# A nanobody against the phosphocarrier protein HPr

An isoleucine on a short helix, just past a serine in the preceding loop, offered a hydrophobic knob for a binder to gather around. It belonged to the target, the phosphocarrier protein HPr from Mycoplasmatota, and the binder was a nanobody. Every structure and outcome described here was predicted by computer, and none was tested in the laboratory.

Target sequence: MKQHRFVISSKEGLHARPAAKLSQLASTYQDRIDIIYEDCQMTLKSIIGVMSLGIPEGAEFYIQVEGRNEDEMISRVQNLLLEEGLIE

Starting nanobody: QVQLQESGGGLVQAGGSLRLSCAASGSLSSDAIFGWYRQAPGKEREQVAGIRGDGRTVYADSVKGRFTISRDNDTVYLQMNSLKPEDTAVYYCAALEIYRPRGYDYYEYWGQGTQVTVSS

Modelled complex:
Amino acid sequence: MKQHRFVISSKEGLHARPAAKLSQLASTYQDRIDIIYEDCQMTLKSIIGVMSLGIPEGAEFYIQVEGRNEDEMISRVQNLLLEEGLIE
Amino acid sequence: QVQLQESGGGLVQAGGSLRLSCAASGSLSSDAIFGWYRQAPGKEREQVAGIRGDGRTVYADSVKGRFTISRDNDTVYLQMNSLKPEDTAVYYCAALEIYRPRGYDYYEYWGQGTQVTVSS
Repeated sequence: MKQHRFVISSKEGLHARPAAKLSQLASTYQDRIDIIYEDCQMTLKSIIGVMSLGIPEGAEFYIQVEGRNEDEMISRVQNLLLEEGLIE
Repeated sequence: QVQLQESGGGLVQAGGSLRLSCAASGSLSSDAIFGWYRQAPGKEREQVAGIRGDGRTVYADSVKGRFTISRDNDTVYLQMNSLKPEDTAVYYCAALEIYRPRGYDYYEYWGQGTQVTVSS
């Protein structure tokens, strides 16, 4: 199990377009991948779940991966967040 | 299989109100997450509102103070006040059911959509 902390730098927060890309990436992972924000933990694979969190600019959240190739999956998530301008 | 059915869409003048309803054909857990999404022609689908199982809500900035999401068992509502022409879109109800022991067991449900048209 691996958990990685991210901080949103985008003024729009974790909005629909990057949330859709993130959930699509998460859906390629056969094992468990969750997003954690405040006291809520839910699958990263569903845009409905991701959007329900309402993660704003400056907020910290965690991605938790439990399964195969955990380090690679965290790296892919980090790269996507960087490409979309969500983190620095 | 749960099916979601929206109702309450239609044509309304700017400044008016509409109430959308979304009924599920079966029972969803109290932990299910519901949301309203909309898509205008040529635009990406966007979240309008969401409601979590614990009752916490989120809203798009463009609708804050005008729209209210609520849930009564397996029916979800969107009260839309002070409607503007830019609110014109197809509105979709969506639900997420999560099987908590492992994050890969989940079910997403989407309605067929209902047209909302706001004339100036």

Numbering runs sequentially along each chain, without an antibody scheme. The knob was target I48, and the serine S46. Every change was made in the nanobody, and each mutant was built from and compared with the baseline, the best design up to that point.

## CDR3 around target S46 and I48

The first mutant was L96->Y + E108->Q. Both original CDR3 residues lay against target S46 and I48, and E108 also hydrogen-bonded to S46. Predicted affinity decreased sharply. Y96 added a hydrogen bond to the backbone of target T43, and Q108 kept the bond to S46, so extra contacts were no guarantee of a gain. The ring's bulk or the lost charge could have been responsible.

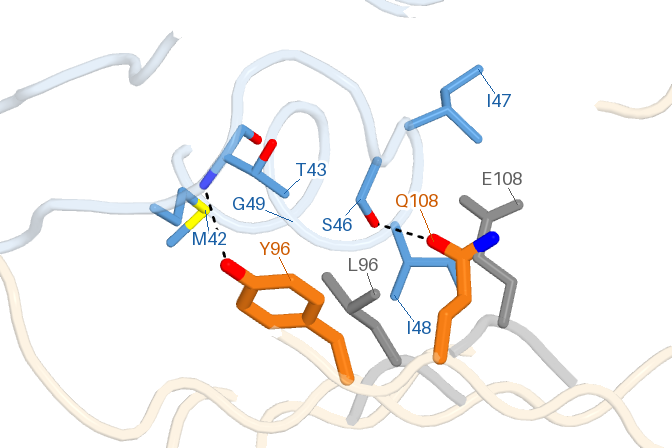
L96->Y + E108->Q near target T43, S46 and I48, with old side chains in gray, new ones in orange and target residues in blue. Throughout, dashed lines are the polar contacts of just the one model drawn; the text counts only contacts that most of the models share.

L96->F altered only the leucine resting on target S46 and I48. By the model, this mutant was much less likely to bind. It had no reliable pose, suggesting that a rigid ring fitted poorly where leucine had sat.

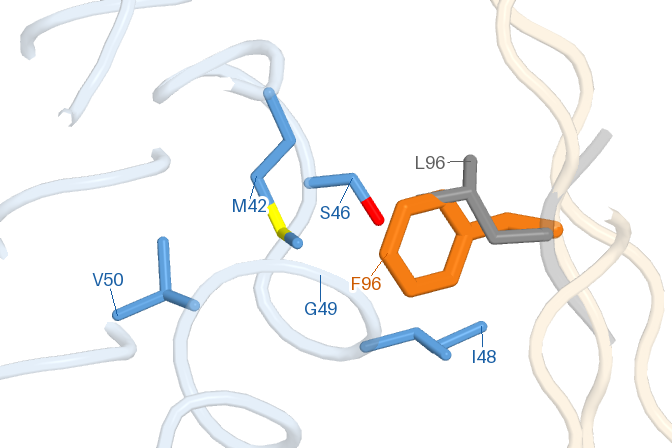
L96->F overlaid on the baseline pose, near target S46 and I48.

Y99->P + E108->D replaced a tyrosine with no lasting target contact and shortened the acid bonded to target S46. Predicted affinity increased, and this became the baseline. D108 still bonded to S46 and touched I48, P99 made no steady contact, and binder R102 came to lie against target R32 despite their like charges. Proline may have stiffened the loop, or the shorter acid may have fitted better.

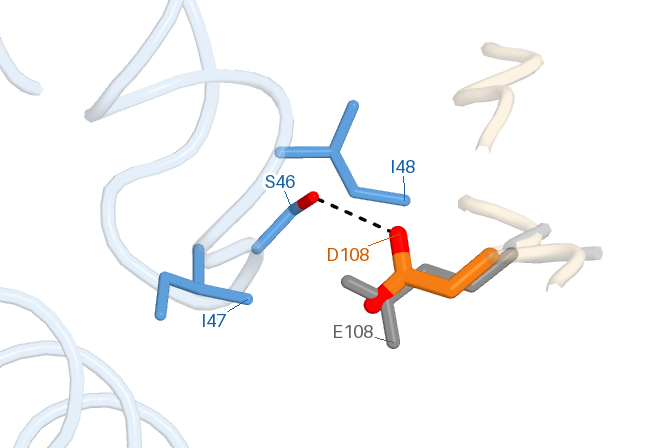
E108->D beside target S46, I47 and I48.

## CDR1 and CDR2 around target M42 and S52

R52->V removed a CDR2 arginine that lay against target S52 and hydrogen-bonded to its backbone. The model judged the mutant less likely to bind. Valine still touched S52 without the bond, and was perhaps too short to cover enough surface in compensation.

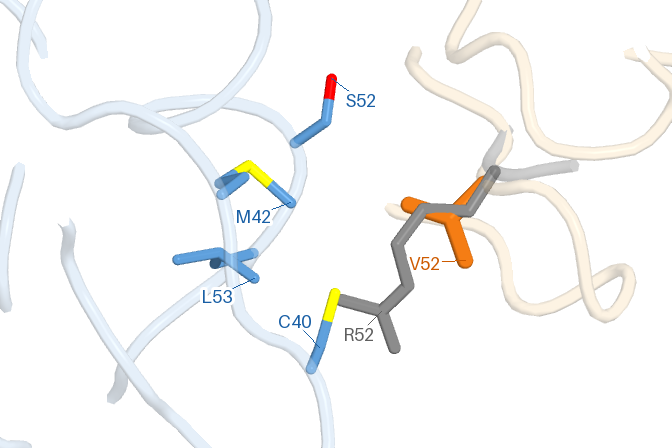
R52->V near target C40, S52 and L53.

In CDR1, S29->P + I33->V changed a serine with no steady target contact and an isoleucine resting on target M42. Predicted affinity rose, and both changes were carried forward. V33 still touched M42 and P29 made no lasting contact, so the contacts did not explain the gain. A more rigid loop was one possibility.

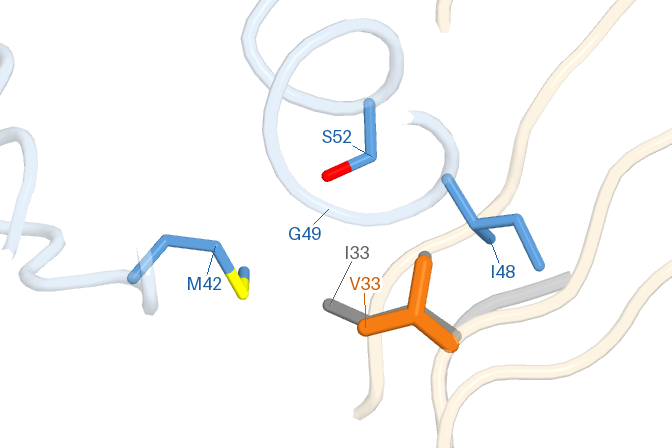
I33->V near target M42, I48 and S52.

R56->S + Y109->D replaced the CDR2 arginine salt-bridged to target D39 and a CDR3 tyrosine that grazed I48. A large decrease in predicted affinity followed. The pose shifted, S56 only brushed I48, D109 had no steady partner, and framework E44 lost a salt bridge to target R17. Losing these charge pairs plausibly mattered, though neither change was tested alone.

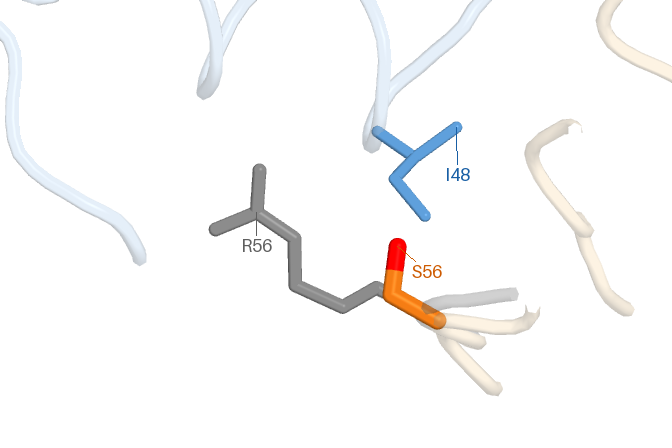
R56->S near target I48, with the old binder overlaid on the new pose.

R52->L returned to the arginine that bonded to the backbone of target S52 and now also touched L53. Predicted affinity stayed about level, and the baseline stood. Leucine lay against target C40 and S52. Binder Q47 moved its hydrogen bond from target M51 to S52, while I98 replaced V33 against M42. The arginine's bond was apparently dispensable when a side chain longer than valine took its place.

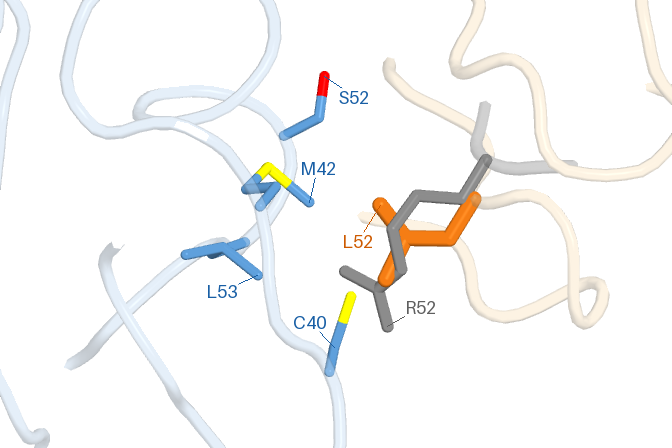
R52->L near target C40, M42 and S52.

## The CDR loops along target T43 to S52

L96->A + Y107->N trimmed the leucine on target S46 and I48 and replaced a tyrosine with no steady contact. This mutant was less likely to bind, by the model. A96 reached only I48, and N107 found no partner. CDR2 rearranged too: R52 traded its backbone bond for a salt bridge to target E38, R56 lost D39, and V58 left S52. Alanine may have underfilled the leucine's space, although its effect was not isolated.

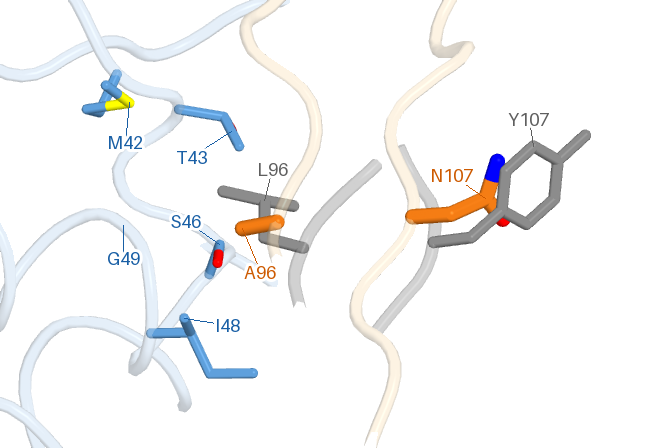
L96->A + Y107->N, with target T43, S46 and I48.

P29->L exchanged the CDR1 proline, which had no lasting contact with the target. The predicted likelihood of binding was essentially unchanged, and proline was kept. Leucine made no steady contact either, which weakened the idea that proline's rigidity had driven the earlier gain.

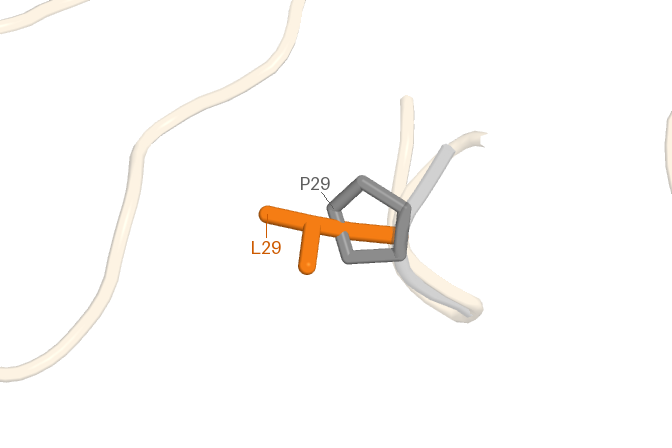
P29->L, with no target residue close enough to be drawn.

A95->P + Y106->F altered an alanine that grazed target I48 and a tyrosine lying across T43, K45 and S46. Predicted affinity fell steeply. The model could not place the mutant with confidence. Proline might have distorted the base of CDR3, or phenylalanine might have sat badly on this polar patch.

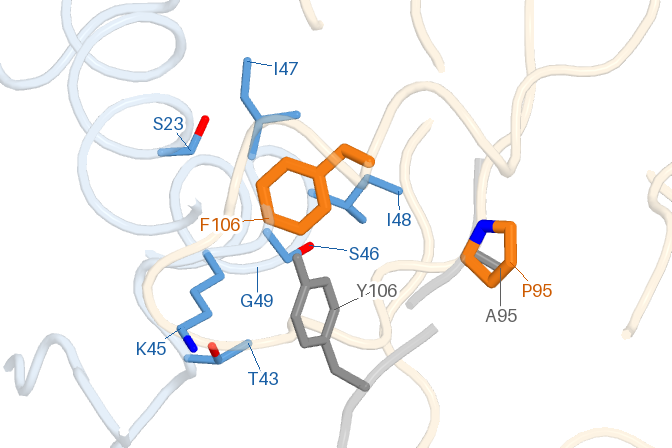
A95->P + Y106->F overlaid on the baseline pose, near target K45, S46 and I48.

Y106->G removed that whole side chain from target T43, K45 and S46. The mutant was about as likely to bind, by the model, and was not adopted. Glycine made no steady contact, but binder D105 formed a salt bridge with target K45, D108 settled against S46, and E44 against R17. Neighbors seemed able to compensate, casting suspicion on proline in the previous mutant.

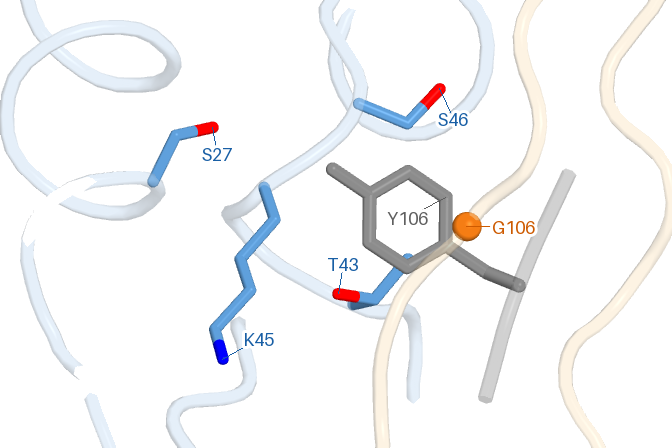
Y106->G near target T43, K45 and S46.

V33->Y + V58->Y enlarged two valines, the first on target M42 and the second on S52 and G54. Binding became far less likely in the model. Y33 left M42 for I48 and S52, and Y58 kept only G54. Binder R52 lost its hold on S52, and E44 its salt bridge to R17. One or both rings probably crowded the area around target S52.

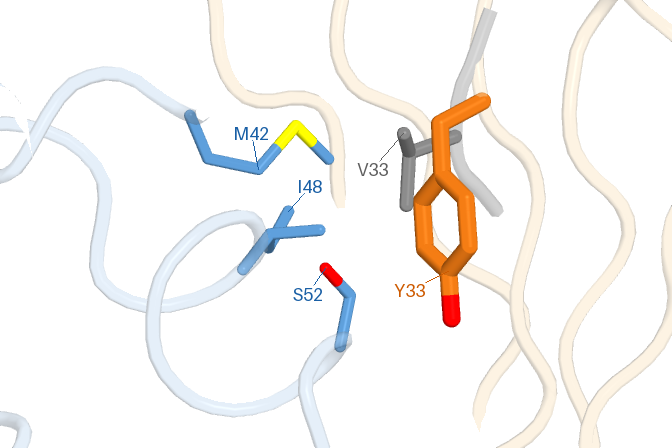
V33->Y near target M42, I48 and S52.

## The end of CDR3 and target S46

D108->Y replaced the aspartate that hydrogen-bonded to target S46 and touched I48. Predicted affinity dropped greatly. No dependable pose emerged. Because S46 sat just before a helix, where negative charge is generally welcome, a large neutral ring was probably a poor substitute.

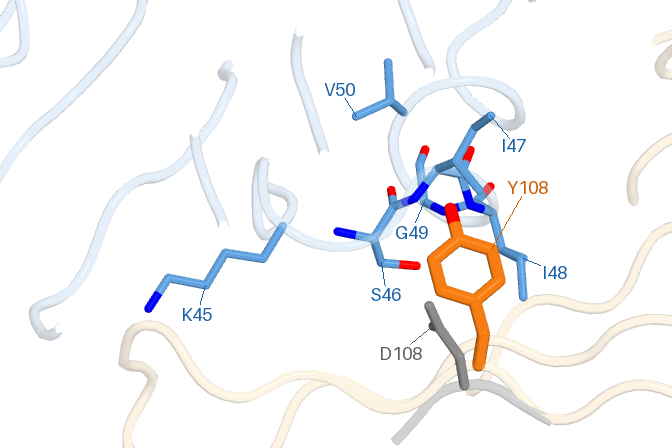
D108->Y overlaid on the baseline pose, near target S46, I47 and I48.

D108->N + Y109->W turned the acid on target S46 into an amide and enlarged the tyrosine grazing I48. The model rated this mutant much less likely to bind. Its placement was uncertain. Asparagine is close to aspartate in size, which pointed toward charge, but the tryptophan could also have been the cause.

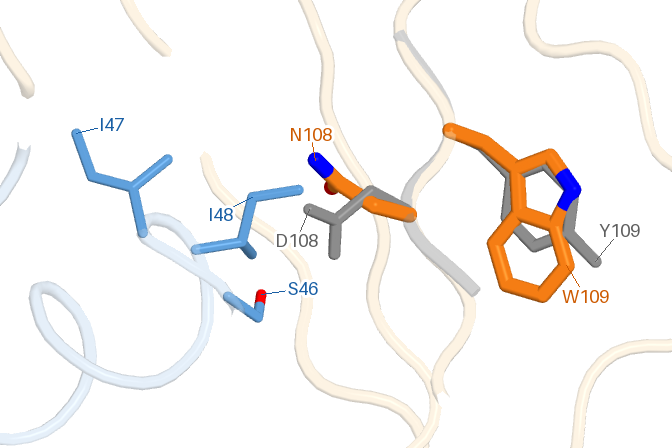
D108->N + Y109->W overlaid on the baseline pose, near target S46 and I48.

D108->L put a hydrophobic side chain in place of the aspartate touching target S46 and I48. The decrease in predicted affinity was large. Again there was no trustworthy pose. Leucine might have suited I48, but it could offer S46 neither a hydrogen bond nor a charge.

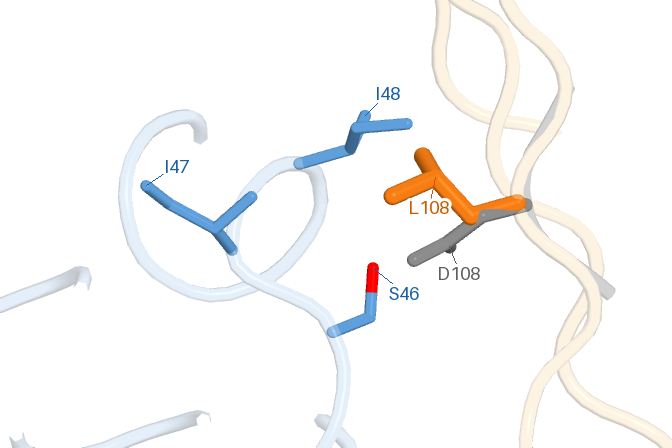
D108->L overlaid on the baseline pose, near target S46 and I48.

D108->I + Y109->W changed the same aspartate on target S46 and the tyrosine at the edge of I48. By the model, binding was far less likely. The pose could not be settled. The single changes suggested that losing the acid was enough, leaving tryptophan's own effect unknown.

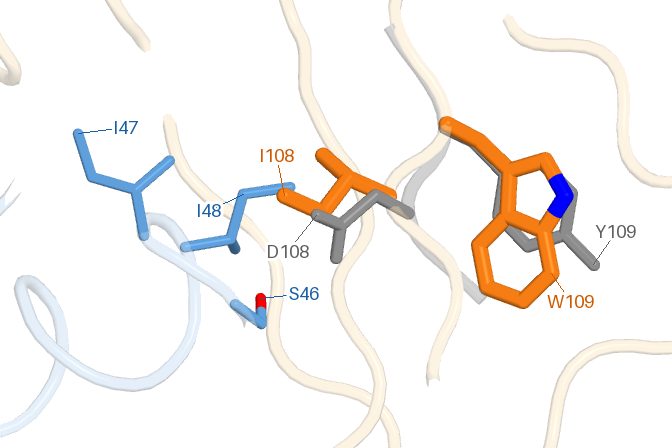
D108->I + Y109->W overlaid on the baseline pose, near target S46 and I48.

## CDR3 from target I48 to R32

A94->F + I98->W enlarged an alanine pressed against target I48 and an isoleucine that skimmed M42. Predicted affinity decreased steeply. The model found no convincing arrangement. A ring at position 94 probably had little room against I48, though the tryptophan may have contributed.

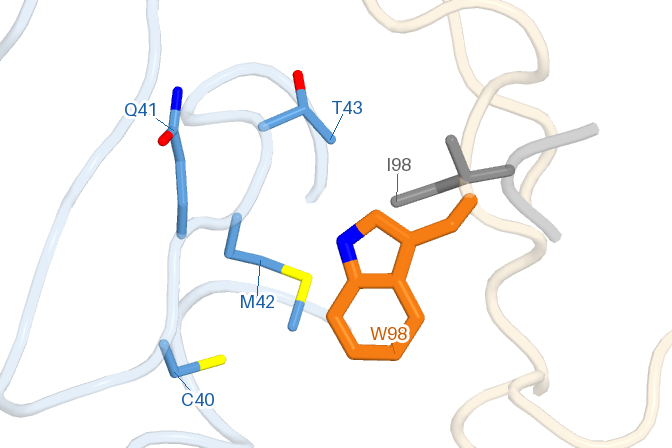
I98->W overlaid on the baseline pose, near target C40, M42 and T43.

L96->Y + Y104->E replaced the leucine on target S46 and I48 and a tyrosine lying on R32. The mutant was much less likely to bind, by the model. It took a different pose, in which Y96 touched T43 and bonded to S46 but left I48, while E104 had no steady contact. This matched the earlier results with rings at position 96.

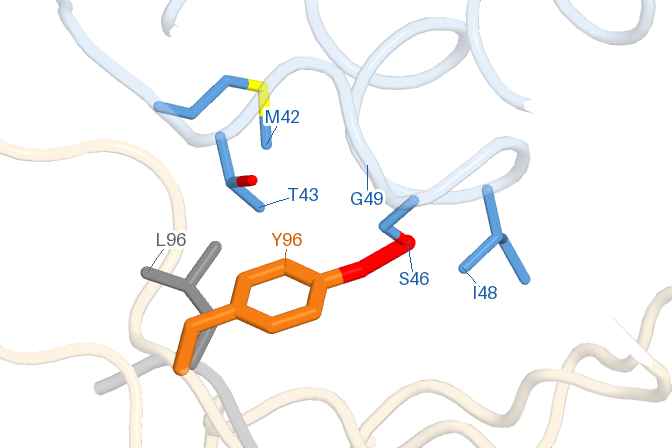
L96->Y near target T43, S46 and I48, with the old binder overlaid on the new pose.

Y104->E alone changed the tyrosine on target R32. Predicted affinity increased, and the change was kept. E104 lay against target D31, and binder I98 gained contact with T43. An acid beside an acid did not explain the gain, although nearby target R32 and K45 may have favored negative charge. The result implicated L96->Y in the previous mutant's decline.

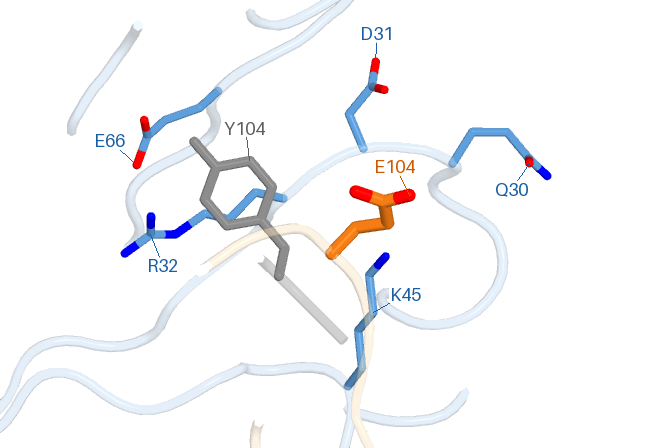
Y104->E near target D31, R32 and K45.

## The whole interface

That mutant was the best design overall, carrying S29->P + I33->V + Y99->P + Y104->E + E108->D. Its interface was modelled with confidence, and its predicted affinity was far above that of the starting nanobody.

Final nanobody: QVQLQESGGGLVQAGGSLRLSCAASGSLPSDAVFGWYRQAPGKEREQVAGIRGDGRTVYADSVKGRFTISRDNDTVYLQMNSLKPEDTAVYYCAALEIPRPRGEDYYDYWGQGTQVTVSS

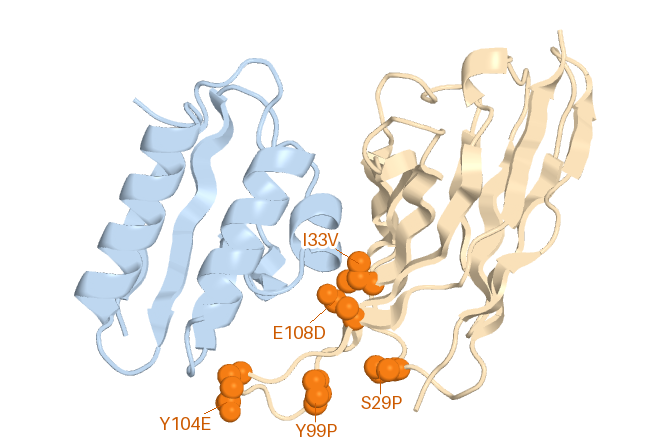
The final complex, with the target in pale blue, the binder in pale orange and side chains that differ from the start as orange spheres.

The predictions favored enclosing target I48 with binder A94, L96 and framework W110, while an acid at position 108 hydrogen-bonded to target S46. Leucine suited position 96, where rings consistently lowered predicted affinity, and every mutant without an acid at 108 fared much worse.

Around that core, the favored design kept compact V33 and V58 on target M42 and S52, with Q47 bonded to the backbone of M51. Salt bridges joined binder E44, R56 and R102 to target R17, D39 and D34, respectively. Glutamate was preferred to tyrosine at 104, position 52 accepted arginine or leucine better than valine, and positions 29 and 106 tolerated leucine and glycine, respectively. Above all, the predictions argued against neutralizing position 108 or adding aromatic bulk around target I48 and S52.